Student: Which surface of the target does this binder cover?

Tutor: A largely helical face of a DUF934 domain-containing protein from Nevskiaceae, where nonpolar side chains lie among charged ones. The binder, a 77-residue minibinder, lays two helices across it. The structures and binding effects we discuss are all computed, not measured.

Student: The target sequence is: MRTLIRNGRIETDDYVWLSDDAELPANGKFIVSLTRWQQQRESLAMDALCVGVNVPNTVDISTVIDDLRGQPLIALSFPSFADGRAYSQARLLRDRHQYTGEIRATGNAVVLDQLAMLQCCGFTSFALRDDQNPLHCLDALRPIDLAYQPVDTHASLVSTLRRAAAA

The starting binder, our first reference, is: MKIKEDFYDLFKRQKQKLKVYLKEVKKNKKEGKKLLKRLRRQIFIAYSILYHFKYYYPDDEEIKDLYDDFKELLKEV

Co-folded model of the target and the binder:
């Protein structure tokens, strides 16, 4: 079960992830696939429901923005370190589409080393990979610039690289 | 269309940090191979992010310059 950081705090995730086969509950906060949202929009848009949408990183945001604009949460996927398309999706949502809701980072690349870059691209919540230390990750999201350090000690720099890789 | 200034500053700082790490990893023969692999991964992630941003912001010269810088840094690992 993934630890959630949202707006600089370690939190319990109040959104439940619904598989496409799961029965739609009568109330609550849910994340559904983009496909399910598009197919069942009328049922999912009821007042008792608070629905986030999980958008695959293969999707051009500009083609689906009208489906997303009103939703309180958009979850974007990082299935691997080599696949950086979701960084671009988040920046486009903020810059070109003026989305003000929660943008959540999910997947295997949501790790310590990437958090500052994720935050800079517009992400506001982070479903950490299971092997990550939440306190180290929280520190990486603080206003202090943890991505830049003076080059005056060799052991300190090596220790920093080892900690980032372990997290 | 321009990206927020702190984005450029973040990648400039990351580039400088990784250059310093690369020099230190090359000096440390005992742990160089393992640390070099971890360093290569961090460089590649930054390069991959900038590759996609270059596509969406084709007129942004600063993104292009950063992309080129990380592309060259990747060749050193």
């Amino acid at each position: 079960m993934r630890t959630l950081i949202r707006n600089g705090r370690i939190e319990t995730d109040d959104y439940v992830w619904l598989s496409d086969d799961a029965e739609l509950p009568a109330n609550g906060k849910f994340i559904v696939s983009l496909t399910r949202w598009q197919q069942q929009r009328e049922s999912l848009a009821m007042d008792a429901l608070c629905v986030g949408v999980n958008v695959p990183n293969t999707v051009d945001i500009s083609t689906v923005i009208d489906d997303l604009r009103g939703q309180p949460l958009i979850a974007l996927s990082f299935p691997s370190f080599a696949d950086g398309r979701a960084y671009s999706q988040a920046r486009l949502l903020r810059d070109r589409h003026q989305y003000t809701g929660e943008i959540r980072a999910t997947g295997n690349a949501v790790v310590l080393d990437q958090l500052a870059m994720l935050q800079c691209c517009g992400f506001t919540s982070f479903a950490l990979r299971d092997d990550q230390n939440p306190l180290h990750c929280l520190d990486a999201l603080r206003p202090i610039d943890l991505a830049y350090q003076p080059v005056d000690t060799h052991a300190s720099l090596v220790s920093t690289l080892r900690r980032a890789a372990a997290a | 269309m321009k990206i927020k200034e702190d984005f450029y500053d973040l990648f400039k700082r990351q580039k400088q940090k990784l250059k310093v790490y690369l020099k230190e990893v090359k000096k440390n023969k005992k742990e160089g191979k393992k640390l070099l692999k971890r360093l290569r991964r961090q460089i590649f992630i930054a390069y991959s992010i900038l590759y996609h941003f270059k596509y969406y912001y084709p007129d942004d010269e600063e993104i292009k310059d950063l992309y080129d810088d990380f592309k060259e840094l990747l060749k050193e690992v």

On the binder's second helix, Ile45 rests against the target's Phe81 and Gln114, while Tyr55 has no steady contact. Would Ile45Met with Tyr55Lys disrupt binding?

Tutor: No, predicted binding looks undisturbed, and the reference stays. Met45 lies against the target's Tyr87 instead, and Lys55 finds no partner. Methionine is nonpolar and flexible, so it probably fills the space about as well.

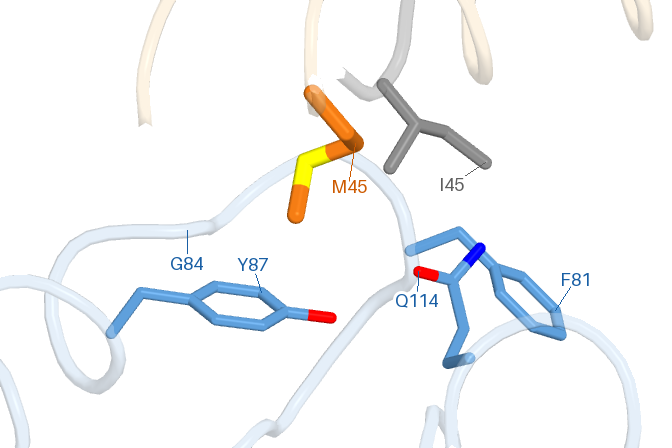
Ile45Met near the target's Phe81, Tyr87 and Gln114, with the old side chain gray, the new one orange and target residues blue. Here and below, any dashes link polar atoms that lie close in one sampled model; only those that persist from model to model count as bonds in the text.

Student: The binder's Leu10, on the first helix, sits against the target's Ala116, Met117 and Cys120, and its Ser48 grazes Ala82 and Gly84. With Leu10Val and Ser48Glu, would you expect a stronger or weaker binder?

Tutor: Neither; it is predicted to be comparable, so we keep the reference. The shorter Val10 only brushes Ala116 and Met117, and Glu48 has no lasting contact. The contacts don't explain why the looser packing is tolerated.

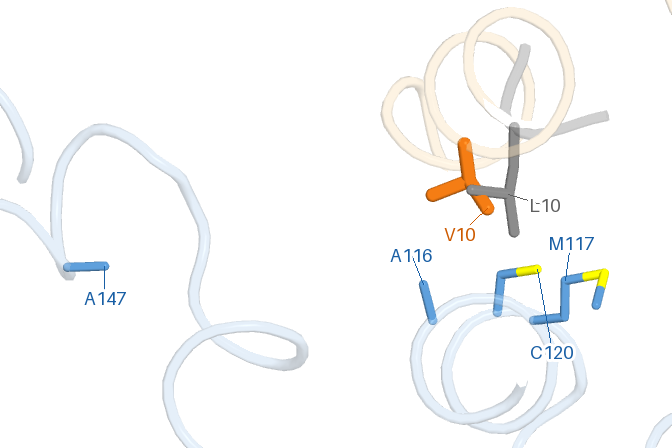
Leu10Val beside the target's Ala116, Met117 and Cys120.

Student: The binder's Asp6 just reaches the target's Cys120, and its Phe53 nestles against Tyr87, Ser88 and Arg91. Would it bind better or worse after Asp6Gln and Phe53Val?

Tutor: Worse, by the prediction, and no reliable bound arrangement emerges. Valine is too short to replace a ring spanning that patch, which is a plausible cause, but the two mutations can't be separated.

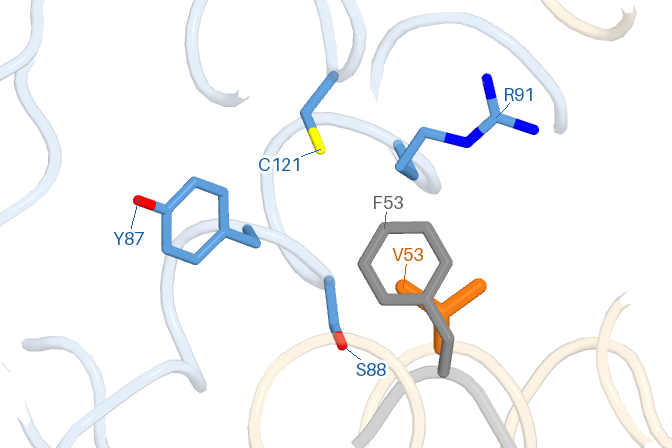
Phe53Val among the target's Tyr87, Ser88 and Arg91.

Student: Back to Ile45, against the target's Phe81 and Gln114, along with the binder's His52, which lies on Gly84 and Arg85. Does Ile45Trp with His52Asp do anything to binding?

Tutor: Yes, it weakens predicted binding, leaving the binder's placement uncertain. Tryptophan may be too bulky there, or aspartate may cover the target less well than histidine's ring. Either or both could be responsible.

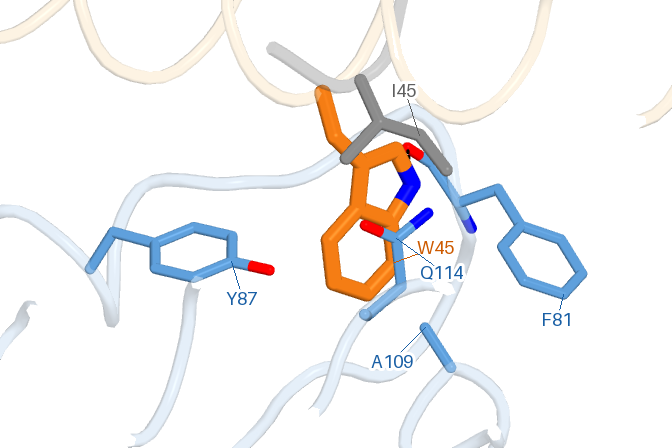
Ile45Trp near the target's Phe81, Tyr87 and Gln114.

Student: The binder's Glu24 skims the target's His154 and Leu157. Does the Glu24Leu variant weaken or strengthen the association?

Tutor: It does neither in the model, so the reference stands. Leu24 makes no steady contact. Elsewhere, the binder's Gln42 gains a hydrogen bond to the backbone of Asp113, while its Phe53 leaves Tyr87. Position 24 seems too peripheral for a nonpolar side chain to help.

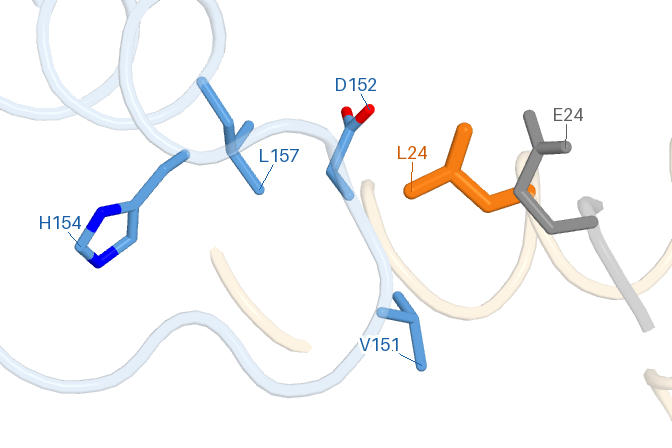
Glu24Leu near the target's His154 and Leu157.

Student: Val20, on the binder's first helix, has no consistent contact with the target. Is binding impaired by Val20Ile?

Tutor: No, it is predicted to be preserved, and the reference is unchanged. Ile20 doesn't engage the target either, so its extra methyl group presumably has little to do.

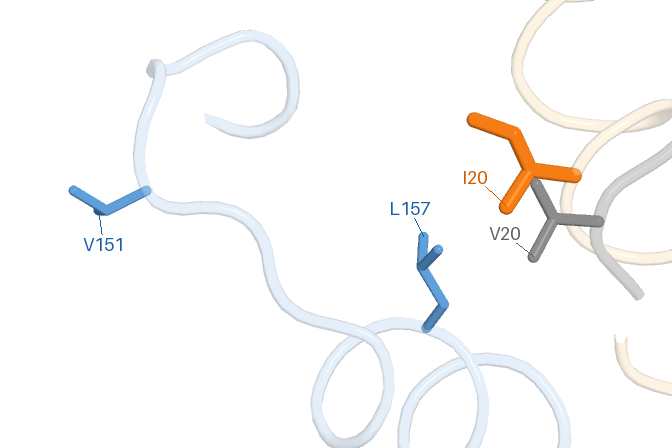
Val20Ile with the target's Val151 and Leu157.

Student: Phe44, on the binder's second helix, leans on the target's Ala82. Would Phe44Tyr disrupt binding?

Tutor: No, it enhances predicted binding, and this variant becomes the reference. Tyr44 still covers Ala82. The binder's Ser48 gains a hydrogen bond to the backbone of Gly84, though its Phe53 loses contact with Tyr87. The helix may settle a little differently, but no contact of the new hydroxyl explains the gain.

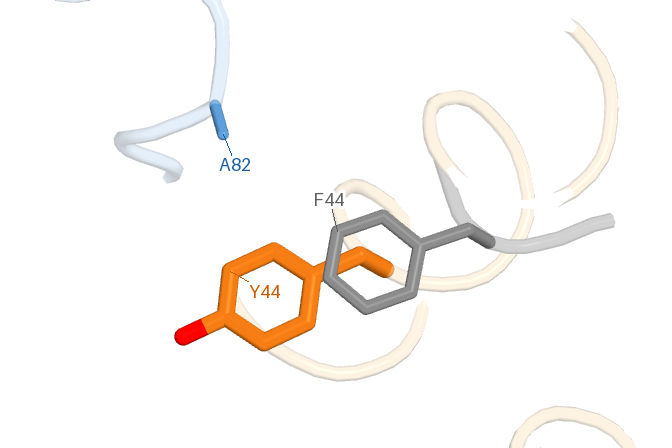
Phe44Tyr beside the target's Ala82.

Student: In this reference, the binder's Phe7 lies against the target's Arg91. With Phe7Tyr, would you call the result stronger or weaker?

Tutor: Much weaker, as computed, with no dependable bound structure. The chemical change is the same as at position 44, but the surroundings differ. One possibility is that the hydroxyl crowds the interface or is buried without a hydrogen-bond partner.

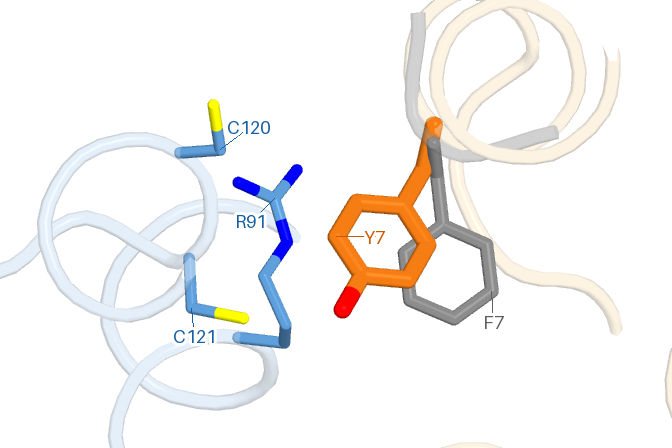
Phe7Tyr with the target's Arg91, Cys120 and Cys121.

Student: Nearby, the binder's Lys4 lightly touches the target's Arg91 and Asp95. Would binding be better or worse after Lys4Glu?

Tutor: Worse, apparently; the prediction can't place the binder with confidence. Reversing the charge may bring repulsion from Asp95, although the positive Arg91 is also close, so that reading is tentative.

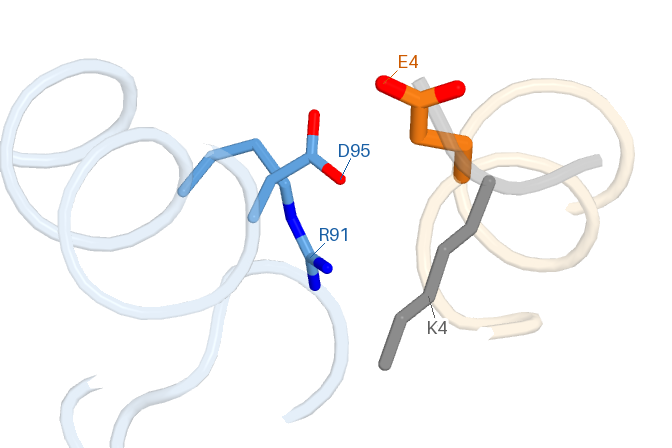
Lys4Glu near the target's Arg91 and Asp95.

Student: The binder's Ile3 only grazes the target's Asp95, and its Val20 still has no partner. Does Ile3Trp with Val20Ile do anything to binding?

Tutor: Yes, it greatly strengthens predicted binding. Both mutations join Tyr44 in the new reference. Trp3 lies against Arg91 and Asp95, while Ile20 remains out of contact. The binder shifts: its Phe7 moves from Arg91 to Cys120, Leu10 gains Ala116, and Ile45 gains Ala82. Its Arg38 loses a salt bridge to Asp113, and its Gln42 a hydrogen bond to Gln114.

Val20Ile alone was neutral on the starting binder, so Trp3 is the likelier cause. A broad indole ring is well suited to lying along an arginine side chain.

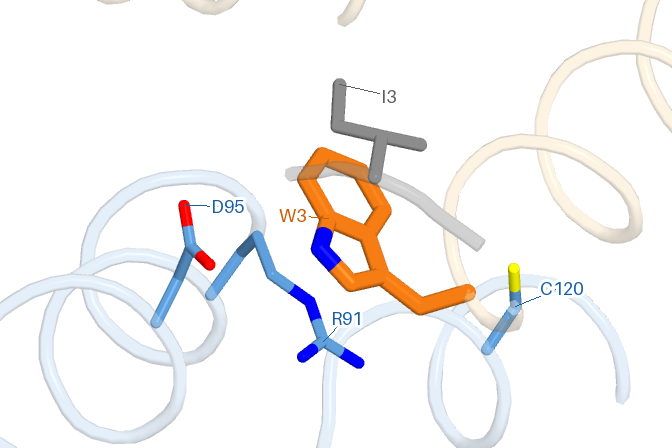
Ile3Trp with the target's Arg91, Asp95 and Cys120, the old binder laid onto the new pose.

Student: The binder's Phe7 now rests on the target's Cys120, and its Lys27 has no steady contact. Does Phe7Trp with Lys27Ile weaken or strengthen the association?

Tutor: It weakens it sharply in the prediction. Trp7 still meets Cys120 and Ile27 stays clear of the target, but the binder moves and its Ile45 loses Ala82. The larger ring may push it out of place, though Lys27Ile could contribute.

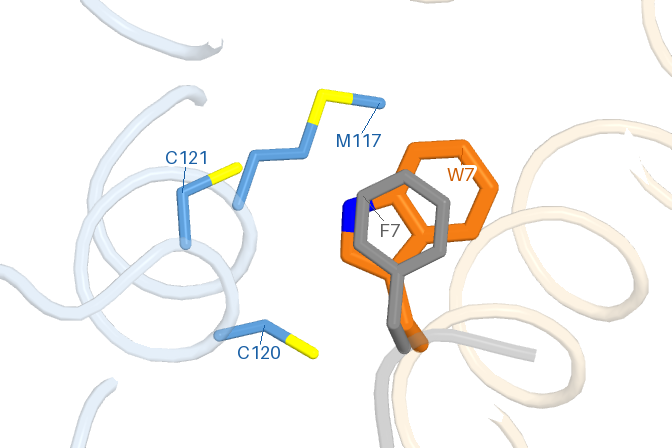
Phe7Trp beside the target's Met117, Cys120 and Cys121.

Student: Neither Asp9 nor Lys17, on the binder's first helix, stays in contact with the target. Is binding impaired by Asp9Lys with Lys17Arg?

Tutor: No, modelled binding is preserved, and we keep the reference. Lys9 has no partner, and Arg17 just brushes the target's Thr160. Both probably remain mostly in solvent, where their charges matter little.

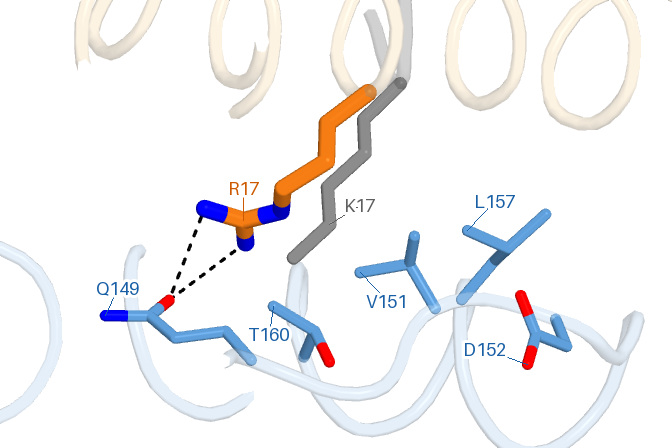
Lys17Arg near the target's Asp152, Leu157 and Thr160.

Student: The binder's Phe7 touches the target's Cys120, and its Ile45 covers Phe81 and Ala82. Would Phe7Trp with Ile45Arg disrupt binding?

Tutor: Yes, predicted binding is weaker. Trp7 keeps Cys120, while Arg45 holds Phe81 and trades Ala82 for Gln114. A charge may suit that nonpolar spot poorly. However, both variants containing Trp7 fare worse, so we can't pin this on arginine.

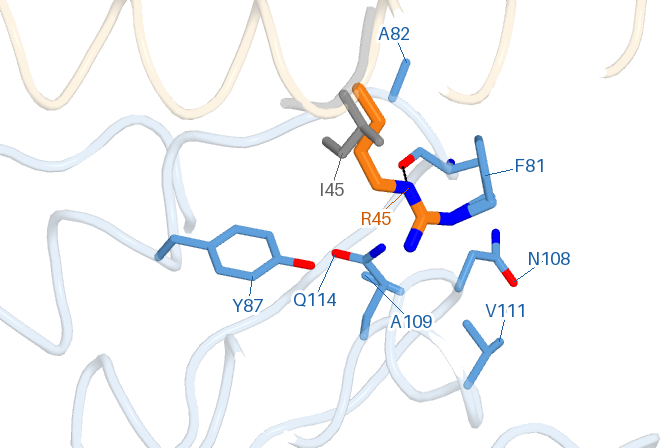
Ile45Arg among the target's Phe81, Ala82 and Gln114.

Student: The binder's Leu10 contacts the target's Ala116, Met117 and Cys120, and its Phe53 now contacts Tyr87, Ser88, Arg91 and Cys121. Would Leu10Phe with Phe53Trp give a stronger or weaker binder?

Tutor: A far weaker one is predicted. Phe10 keeps the same neighbors, but Trp53 retains only Arg91, and the binder shifts. Its Phe11 leaves Met117, Ile45 leaves Ala82, and Ser48 loses a hydrogen bond to Ala82's backbone. Its Arg38 gains a salt bridge to Asp113 and touches Ala164, and its Gln42 meets Asp113, evidently without compensating. The added bulk probably spoils the fit, though neither mutation is isolated.

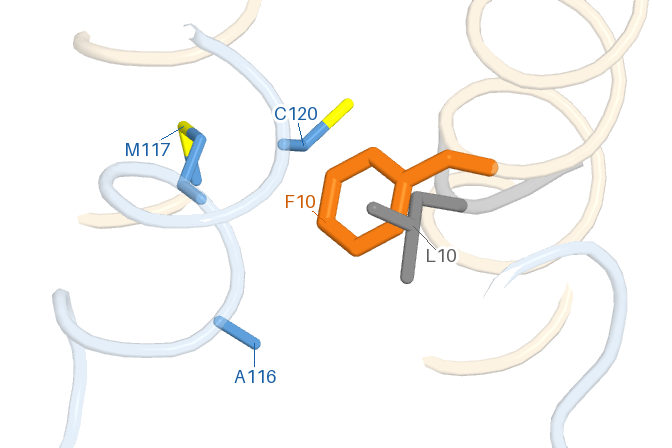
Leu10Phe against the target's Ala116, Met117 and Cys120.

Student: With Ile45 lying on the target's Phe81 and Ala82, would binding be better or worse after Ile45Ser alone?

Tutor: Worse, according to the model. Ser45 touches Phe81 and hydrogen-bonds to its backbone, but no longer covers Ala82. The binder shifts, its Phe7 reaching Cys121 and its His52 leaving Gly84. The hydrogen bond seems a poor exchange for nonpolar packing, which fits the earlier tolerance of methionine.

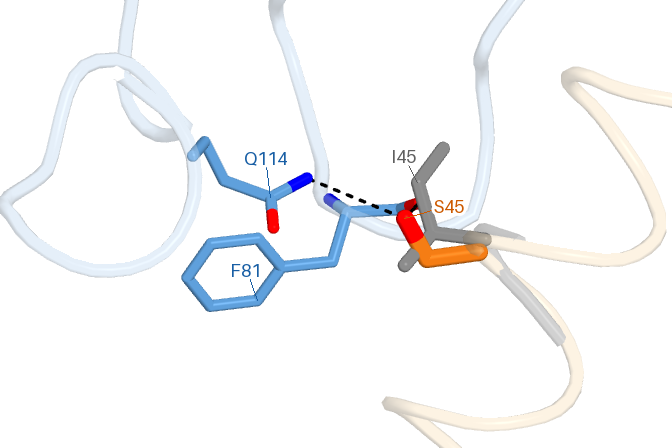
Ile45Ser with the target's Phe81 and Gln114, the old binder laid onto the new pose.

Student: Which design comes out best overall?

Tutor: The one carrying Ile3Trp, Val20Ile and Phe44Tyr. It is predicted to bind far better than the starting binder, with a confidently modelled interface.

Its sequence is: MKWKEDFYDLFKRQKQKLKIYLKEVKKNKKEGKKLLKRLRRQIYIAYSILYHFKYYYPDDEEIKDLYDDFKELLKEV

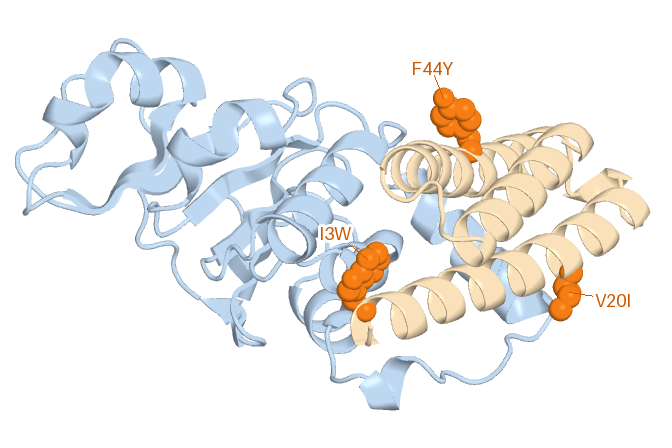
The whole final complex, with the target pale blue, the binder pale orange and side chains that differ from the start as orange spheres.

Student: So what does this target want from a binder?

Tutor: On the first helix, the predictions favor tryptophan at 3 against the target's Arg91 and Asp95, and phenylalanine at 7 against Cys120. Leu10 and Phe11 cover the patch around Met117, though valine at 10 appears tolerable.

On the second helix, they favor tyrosine at 44 over Ala82 and a medium-sized nonpolar residue at 45 against Phe81. Phenylalanine at 53 fits Tyr87, Ser88, Arg91 and Cys121. The binder's Ser48, Ile49, His52, Tyr56 and Tyr57 also line the interface, but none is varied alone. Positions 9, 17, 20, 24 and 55 seem permissive.

The predictions argue against tyrosine at 7, glutamate at 4 and serine at 45. With less certainty, because those mutations come in pairs, they also disfavor tryptophan at 7, tryptophan or arginine at 45, phenylalanine at 10, aspartate at 52, and valine or tryptophan at 53.